# Mutating a minibinder against Achromobacter RimI

The target is ribosomal protein S18 acetylase RimI from Achromobacter.

Target sequence: MIRHATLADVERLAELARDMHAESRFRELNFNLDKVVVLFAGLVEQENGCMLAVEVGGELVGFLAGGIGEDYFGDDRFSFEYGVYVAPAYRGSMAGPRLVAEFLEWSDERGARYKNMAITTDITTDRTGALYERFGGTNVGNLYSWGL

Starting binder: MEEKFRFIVKNLREALRENGKVSEQLISVFARILRYLRDNGLVEKNRESYEKALRFLREVAEEQGLPPV

The two are predicted to dock like this:
């Protein structure tokens, strides 16, 4: 079940973000739980923050954290995400597709002129890309990274 | 930063009004926020508001018989 998170969910969602971090290419970097709690609490509180939770049997097993930004060149707004994660046991379920659908709808409701989702964690990269393309997303470029 | 301290106080008041108590989860979230802001030097310009939020959170935890924050 996908729902918007409450503040009471934030600590458990931050712990899921710790699980994502540990599985990702960022795993050798420091993870600061309190910092992530501050970020997620802000997303829950603010109108332009998006904090989605996947709940199964009272347990949180996935999330999407995102927000609204202002385009660099002008006054248009766009949506983006900080991360999308589904616990391994629930991959292959409808959790991933439902998170994407809800985020895209939320983005439209907030007046986003365009919507960006990125695949930078090295977690199920091909499958996630295929999912985004199925929702009509276009691969618009590459990200190059030095030092990680 | 002033907004984050007011946000904490507001949410504590609303939870007490609506439920008569504040959940342990919510207390933990606010304790982490206040600790992070203090430890990163983000409270000094709003110290009075920080101390008010922390005192309120501590009073709620104590009144509910929960561990000190």
């Amino acid at each position: 079940m996908i729902r918007h998170a409450t503040l009471a969910d934030v600590e458990r969602l931050a712990e899921l973000a710790r699980d994502m971090h540990a599985e990702s290419r960022f795993r050798e970097l420091n993870f600061n739980l309190d910092k992530v709690v501050v970020l997620f609490a802000g997303l829950v509180e603010q109108e332009n923050g998006c904090m989605l939770a996947v709940e199964v049997g009272g347990e949180l097993v996935g999330f999407l954290a995102g927000g609204i930004g202002e385009d660099y060149f002008g006054d248009d707004r766009f949506s983006f995400e900080y991360g999308v994660y589904v616990a391994p046991a629930y991959r292959g379920s409808m959790a991933g597709p439902r998170l994407v659908a809800e985020f895209l709808e939320w983005s439209d409701e907030r007046g986003a002129r365009y919507k960006n989702m990125a695949i930078t964690t090295d977690i199920t990269t091909d499958r996630t890309g295929a999912l985004y393309e199925r929702f009509g997303g276009t691969n618009v470029g590459n990200l190059y990274s030095w030092g990680l | 930063m002033e907004e984050k301290f007011r946000f904490i106080v507001k949410n504590l008041r609303e939870a007490l009004r609506e439920n008569g108590k504040v959940s342990e989860q919510l207390i933990s979230v606010f304790a982490r926020i206040l600790r992070y802001l203090r430890d990163n030097g983000l409270v000094e310009k709003n110290r009075e508001s920080y101390e008010k939020a922390l005192r309120f959170l501590r009073e709620v935890a104590e009144e509910q018989g929960l561990p000190p924050v």

All structures and binding effects here are computational predictions, with no experimental measurement behind them.

## V29E and R35I

In the starting binder, our incumbent, V29 rests against target V10 and E11, and R35 forms a salt bridge with target D34. When V29E and R35I are applied, predicted binding weakens sharply, and no reliable pose emerges. A carboxylate beside target E11 and the loss of a charge pair could both be responsible.

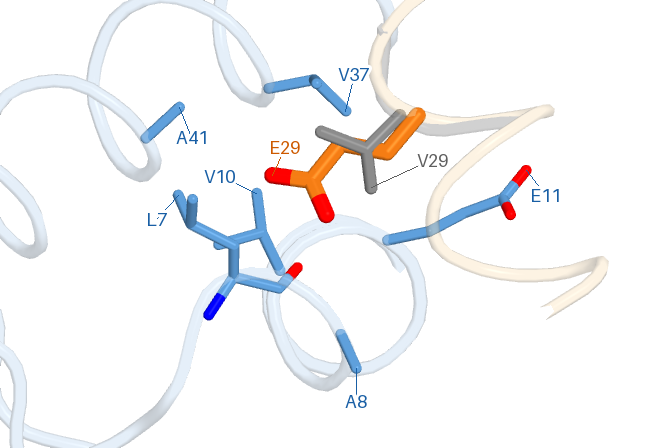
V29E laid onto the incumbent's pose near target V10 and E11, with the old side chain gray, the new one orange and target residues blue. The close-ups each come from a single predicted structure, whose polar contacts are dashed; some don't hold up in repeat predictions, and the text doesn't count them.

## F7L, S28F and R32I

Binder F7 lies against target L7 and E45, and S28 hydrogen-bonds to target E11. Binder R32 bridges target E11 and D34 while leaning on L33 and V37. This variant is predicted to perform far worse than the incumbent and cannot be placed with confidence. Removing both polar partners of target E11 together may be the trouble.

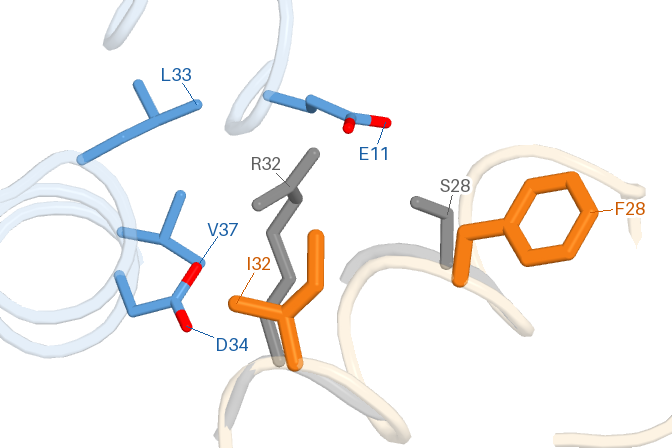
R32I and S28F overlaid on the incumbent's pose, with target E11, L33, D34 and V37.

## F7L, R35Y and Y36L

Here F7L accompanies changes to R35, the partner of target D34, and Y36, which covers target D34, K35 and V38. Modelled with the target, the variant appears a much weaker binder, with no convincing placement. Losing two rings and a salt bridge plausibly strips away too much.

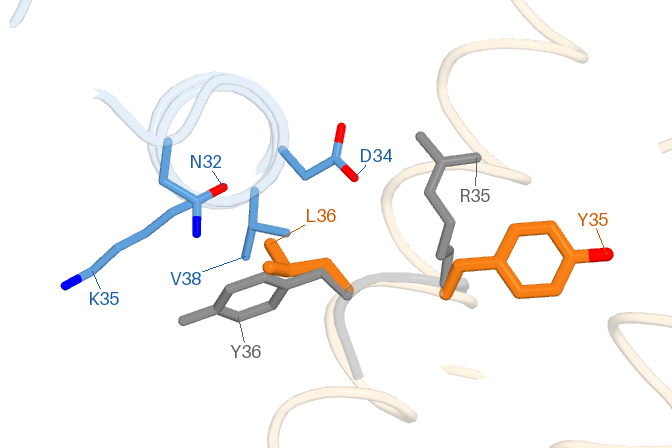
Y36L and R35Y superposed on the incumbent's pose beside target D34, K35 and V38.

## Q25Y and V29H

Binder Q25 touches target A8, and V29, one helical turn along, meets target V10 and E11. Predicted binding drops steeply with this pair, leaving the pose uncertain. I suspect that rings are too bulky where this helix approaches the target.

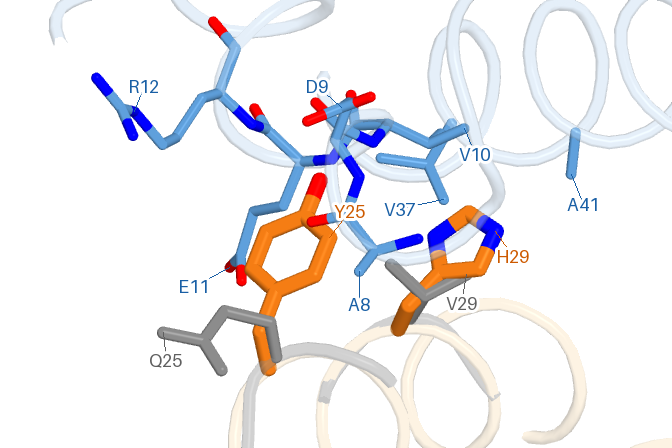
V29H and Q25Y laid onto the incumbent's pose near target A8, V10 and E11.

## V29Y and R32I

These mutations replace the valine against target V10 and the arginine spanning target E11 and D34. Computed engagement falls greatly, and no dependable complex forms. Crowding at position 29 would fit, though the arginine's salt bridges go at the same time.

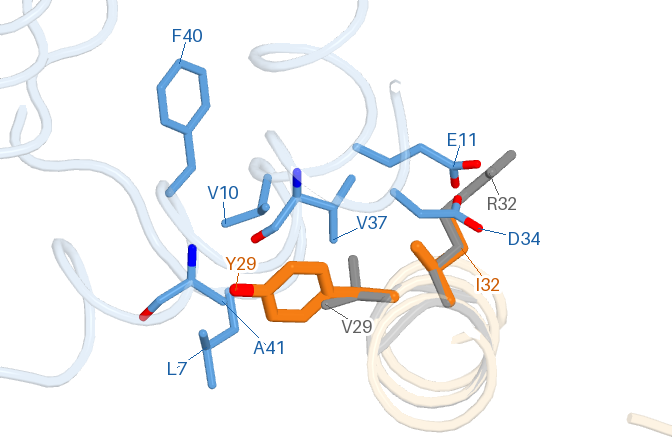
R32I and V29Y on the incumbent's pose, among target V10, E11, D34 and V37.

## F7L, Q25F and Y36W

This variant alters the binder's contacts with target L7 and E45 (F7), A8 (Q25), and D34, K35 and V38 (Y36). With all three applied, binding should weaken severely, and the model offers no trustworthy pose. Tryptophan keeps position 36 aromatic, but either its size or the other mutations may be poorly tolerated.

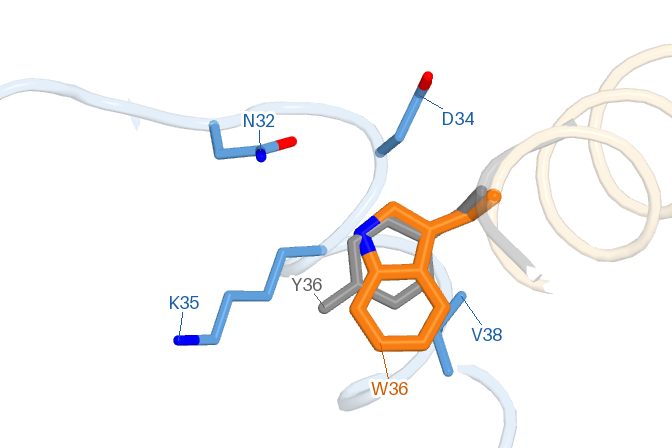
Y36W beside target N32, D34, K35 and V38.

## S28T and R35K

Both mutations are conservative, affecting the hydrogen bond from binder S28 to target E11 and the salt bridge from R35 to target D34. The variant is predicted to do worse than the incumbent. Binder K35 keeps the bridge, while T28 only grazes target E11. The lost hydrogen bond is the visible suspect, although lysine may also be a poorer partner than arginine.

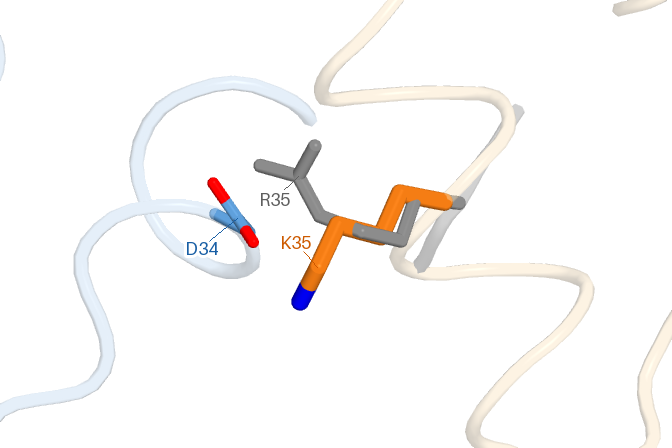
R35K with target D34.

## Q25M, F30R and R35Q

Binder Q25 sits against target A8, F30 against target L7, and R35 pairs with target D34. The modelled variant seems a weaker binder, and it docks differently. Binder M25 now meets target V38, R30 bridges target E11 and D34, and Q35 finds no lasting partner. The new salt bridges apparently do not repay the loss of the original arrangement, including the hydrophobic cover over target L7.

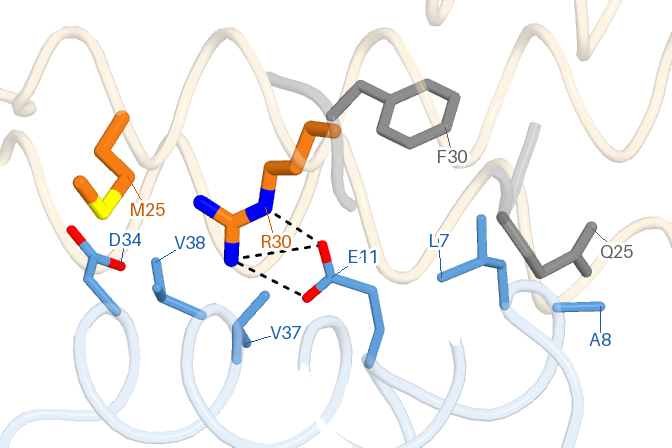
F30R and Q25M with target L7, A8, E11, D34 and V38.

## S23W and Q25F

Binder S23, in a loop, just brushes target A8, which Q25 contacts more fully. Predicted binding goes down a long way, and the binder has no well-defined position. Two large aromatics may be more than the space around target A8 accepts.

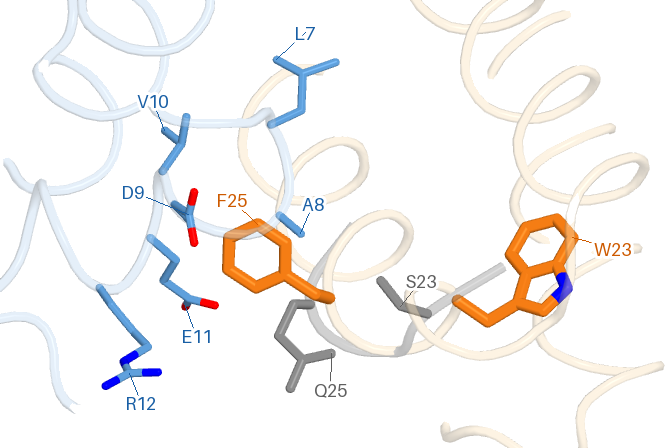
Q25F and S23W overlaid on the incumbent's pose near target L7, A8 and R12.

## F7K, R32H and Y36E

The old residues span the interface: binder F7 at target L7 and E45, R32 at E11 and D34, and Y36 at D34, K35 and V38. Modelled engagement wanes drastically, with no credible pose. Glutamate at 36 would bring negative charge toward target D34 just as the arginine departs, a likely source of repulsion.

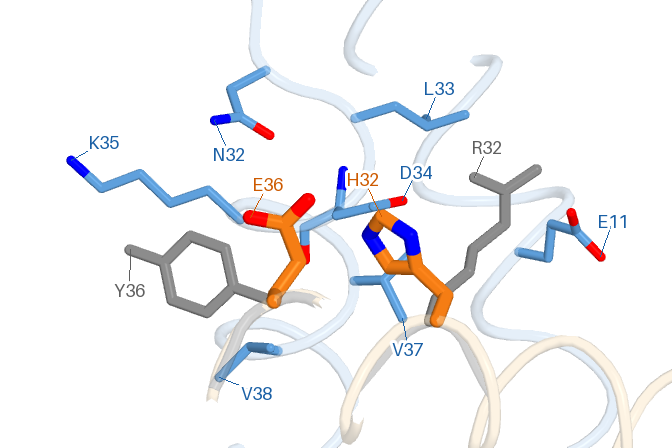
R32H and Y36E superposed on the incumbent's pose, with target E11, D34, K35 and V38.

## F7R and R32F

Here the ring against target L7 and E45 becomes arginine, and the arginine between target E11 and D34 becomes a ring. With this exchange, binding is expected to weaken, and the pose changes. Binder F32 settles among target L7, V10, V37 and A41, while R7 makes no consistent contact. That hydrophobic patch may draw the phenylalanine in at the expense of the original fit.

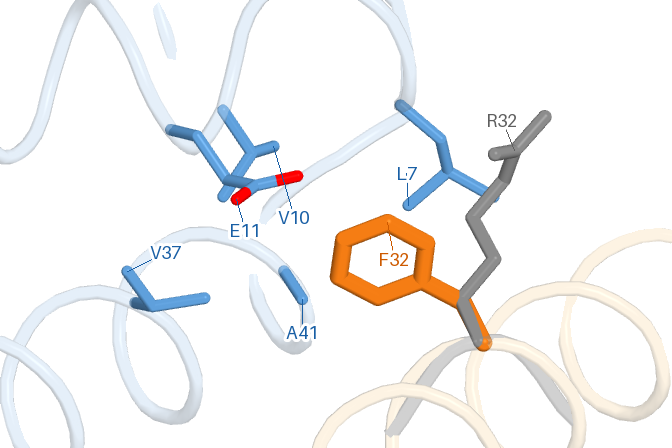
R32F with the old binder laid onto the new pose, beside target L7, V10, V37 and A41.

## F7N, R32Q and Y36K

Binder F7, R32 and Y36 change again, affecting contacts around target E45, E11, D34 and V38. The variant is predicted to fare much worse than the incumbent, without a reliable docking position. Flexible polar replacements probably cannot make up for two rings and the arginine's charge pairs together.

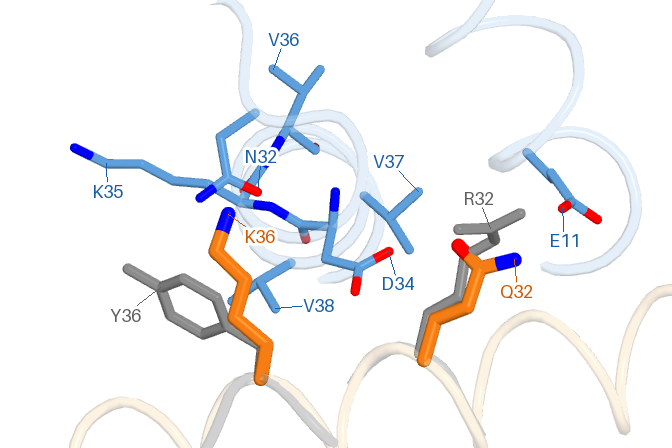
R32Q and Y36K laid onto the incumbent's pose near target E11, D34, K35 and V38.

## F7R, S23D and S28R

Binder F7 contacts target L7 and E45, S23 skims target A8, and S28 hydrogen-bonds to target E11. In the modelled complex this variant appears a stronger binder, and it becomes the incumbent.

Binder R28 lies along target E11 and forms a salt bridge with it. Binder R7 rests against target E45, N11 gains a hydrogen bond to that glutamate, and D23 remains marginal. Meanwhile binder Q25 eases off target A8, and R32 stops leaning on target E11 but keeps its bridge. Positive charge near two target glutamates is a reasonable explanation, though no single mutation can take the credit.

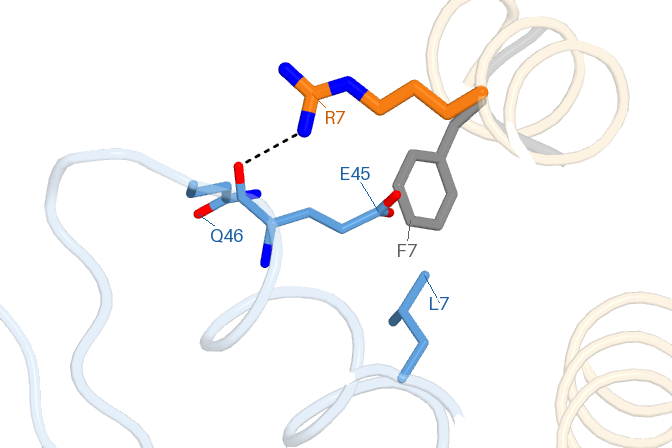
F7R with target L7, E45 and Q46.

## R7K, Q25L and I33M

In the new incumbent, R7 lies against target E45, Q25 lightly touches target A8 and R12, and I33 sits on target V38. Predicted binding goes down with these mutations. Yet binder K7 still meets target E45, L25 contacts A8, M33 reaches both V38 and A41, and R32 leans on E11 again. The contacts do not explain the decline.

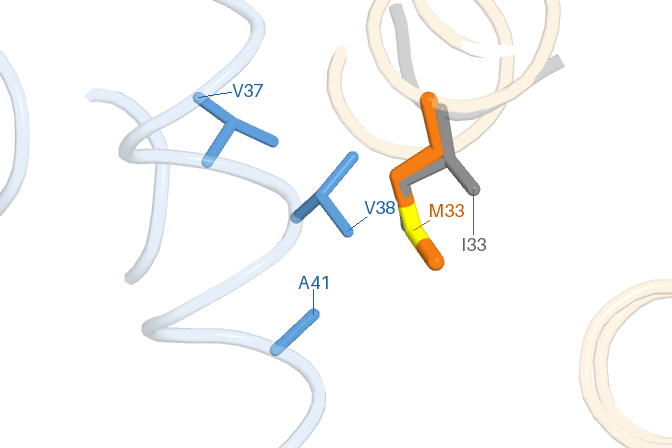
I33M beside target V37, V38 and A41.

## Q25K and L26V

Binder Q25 is only loosely associated with target A8 and R12, while L26 contacts target L7. Computed engagement strengthens, making this variant the incumbent. Binder K25 now rests on target A8, and V26 touches both L7 and A8, although V29 loses its contact with target E11. The shorter valine may let the helix seat more comfortably, but its effect cannot be separated from the lysine's.

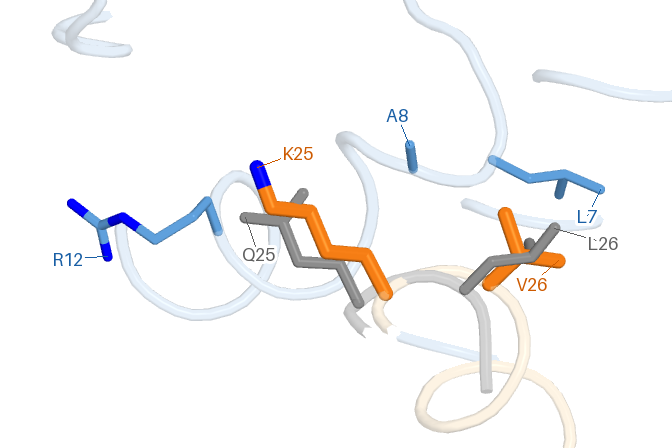
L26V and Q25K with target L7, A8 and R12.

## K4R and R32I

Binder K4 hardly reaches target V38, whereas R32 bridges target E11 and D34 and lies against D34 and V37. When both mutations are applied, binding should strengthen, and the variant takes over as incumbent.

Binder R4 hydrogen-bonds to the backbone of target V38, and I32 keeps the close contact with D34 and V37 without the salt bridges. R32I appeared earlier in two much poorer variants, with different companions. It may be acceptable now because binder R28 serves target E11 and R35 still serves D34.

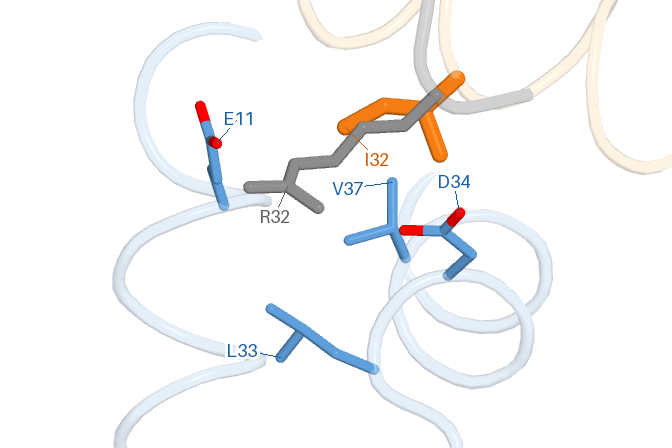
R32I among target E11, L33, D34 and V37.

## V29M and R35M

Binder V29 sits against target V10, and R35 is now the only salt-bridge partner of target D34. This variant is predicted to perform far below the incumbent, and its pose is unresolved. Methionine may be too long at 29, and it cannot supply the charge at 35.

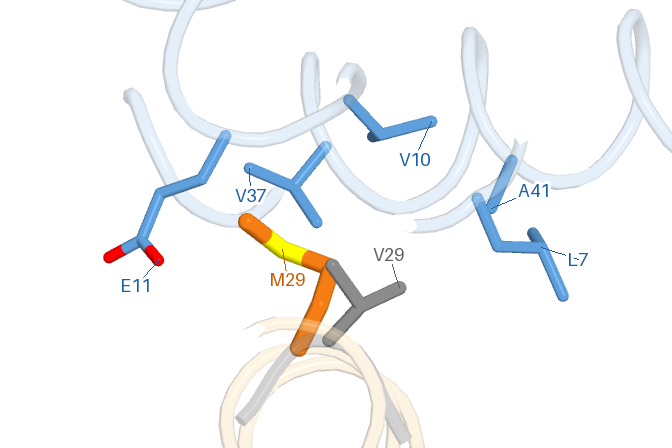
V29M overlaid on the incumbent's pose near target L7, V10, V37 and A41.

## I32V and Y36K

Binder I32 contacts target D34 and V37, and Y36 covers target D34, K35 and V38. The modelled variant seems a far weaker binder, so the incumbent stays. Binder V32 retains the same neighbours and R28 leans on target E11 again, but K36 touches only target K35 and V38. Replacing a broad ring with a positive charge beside target K35 is the likelier cost, though the smaller valine may contribute.

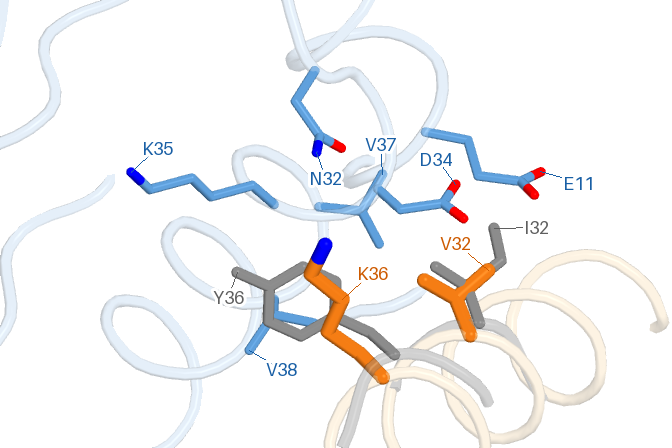
Y36K and I32V with target D34, K35, V37 and V38.

## The design as a whole

The best design carries K4R, F7R, S23D, Q25K, L26V, S28R and R32I. It is predicted to bind far better than the start, with a confidently modelled interface.

Final binder: MEERFRRIVKNLREALRENGKVDEKVIRVFAIILRYLRDNGLVEKNRESYEKALRFLREVAEEQGLPPV

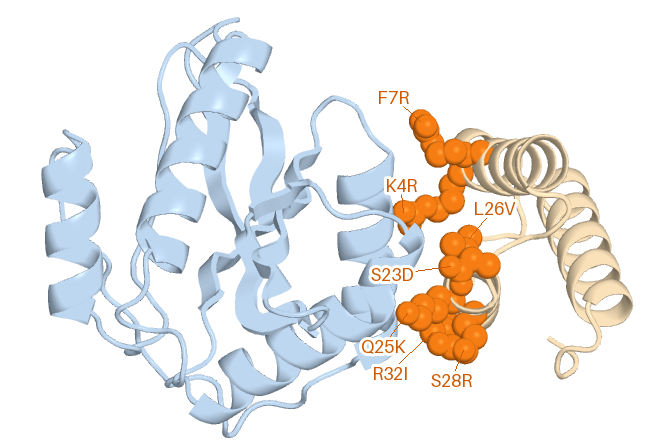
The final complex, with the target pale blue, the binder pale orange and side chains that differ from the start as orange spheres.

## What this target wants

The predictions favor a hydrophobic face on the binder's second helix. Its V26 and F30 cover target L7, V29 meets V10, I32 meets V37, and I33 and Y36 meet V38. Around that face they favor basic residues, with binder R28 pairing with target E11, R35 with D34, and K25 resting on A8. From the first helix, binder R7 and N11 attend to target E45, while R4 reaches the backbone of V38.

Every variant changes several residues, so the cautions are inferences. Keep the compact valine at 29, the arginine at 35 and the tyrosine at 36, since all variants replacing them score a poorer predicted fit. Avoid aromatics at 25 and acidic side chains facing target E11 or D34. Treat new contacts warily when they come with a shifted pose, as with binder R30 or F32. A salt-bridging residue seems expendable, as at 32, when other side chains already satisfy the target's charges.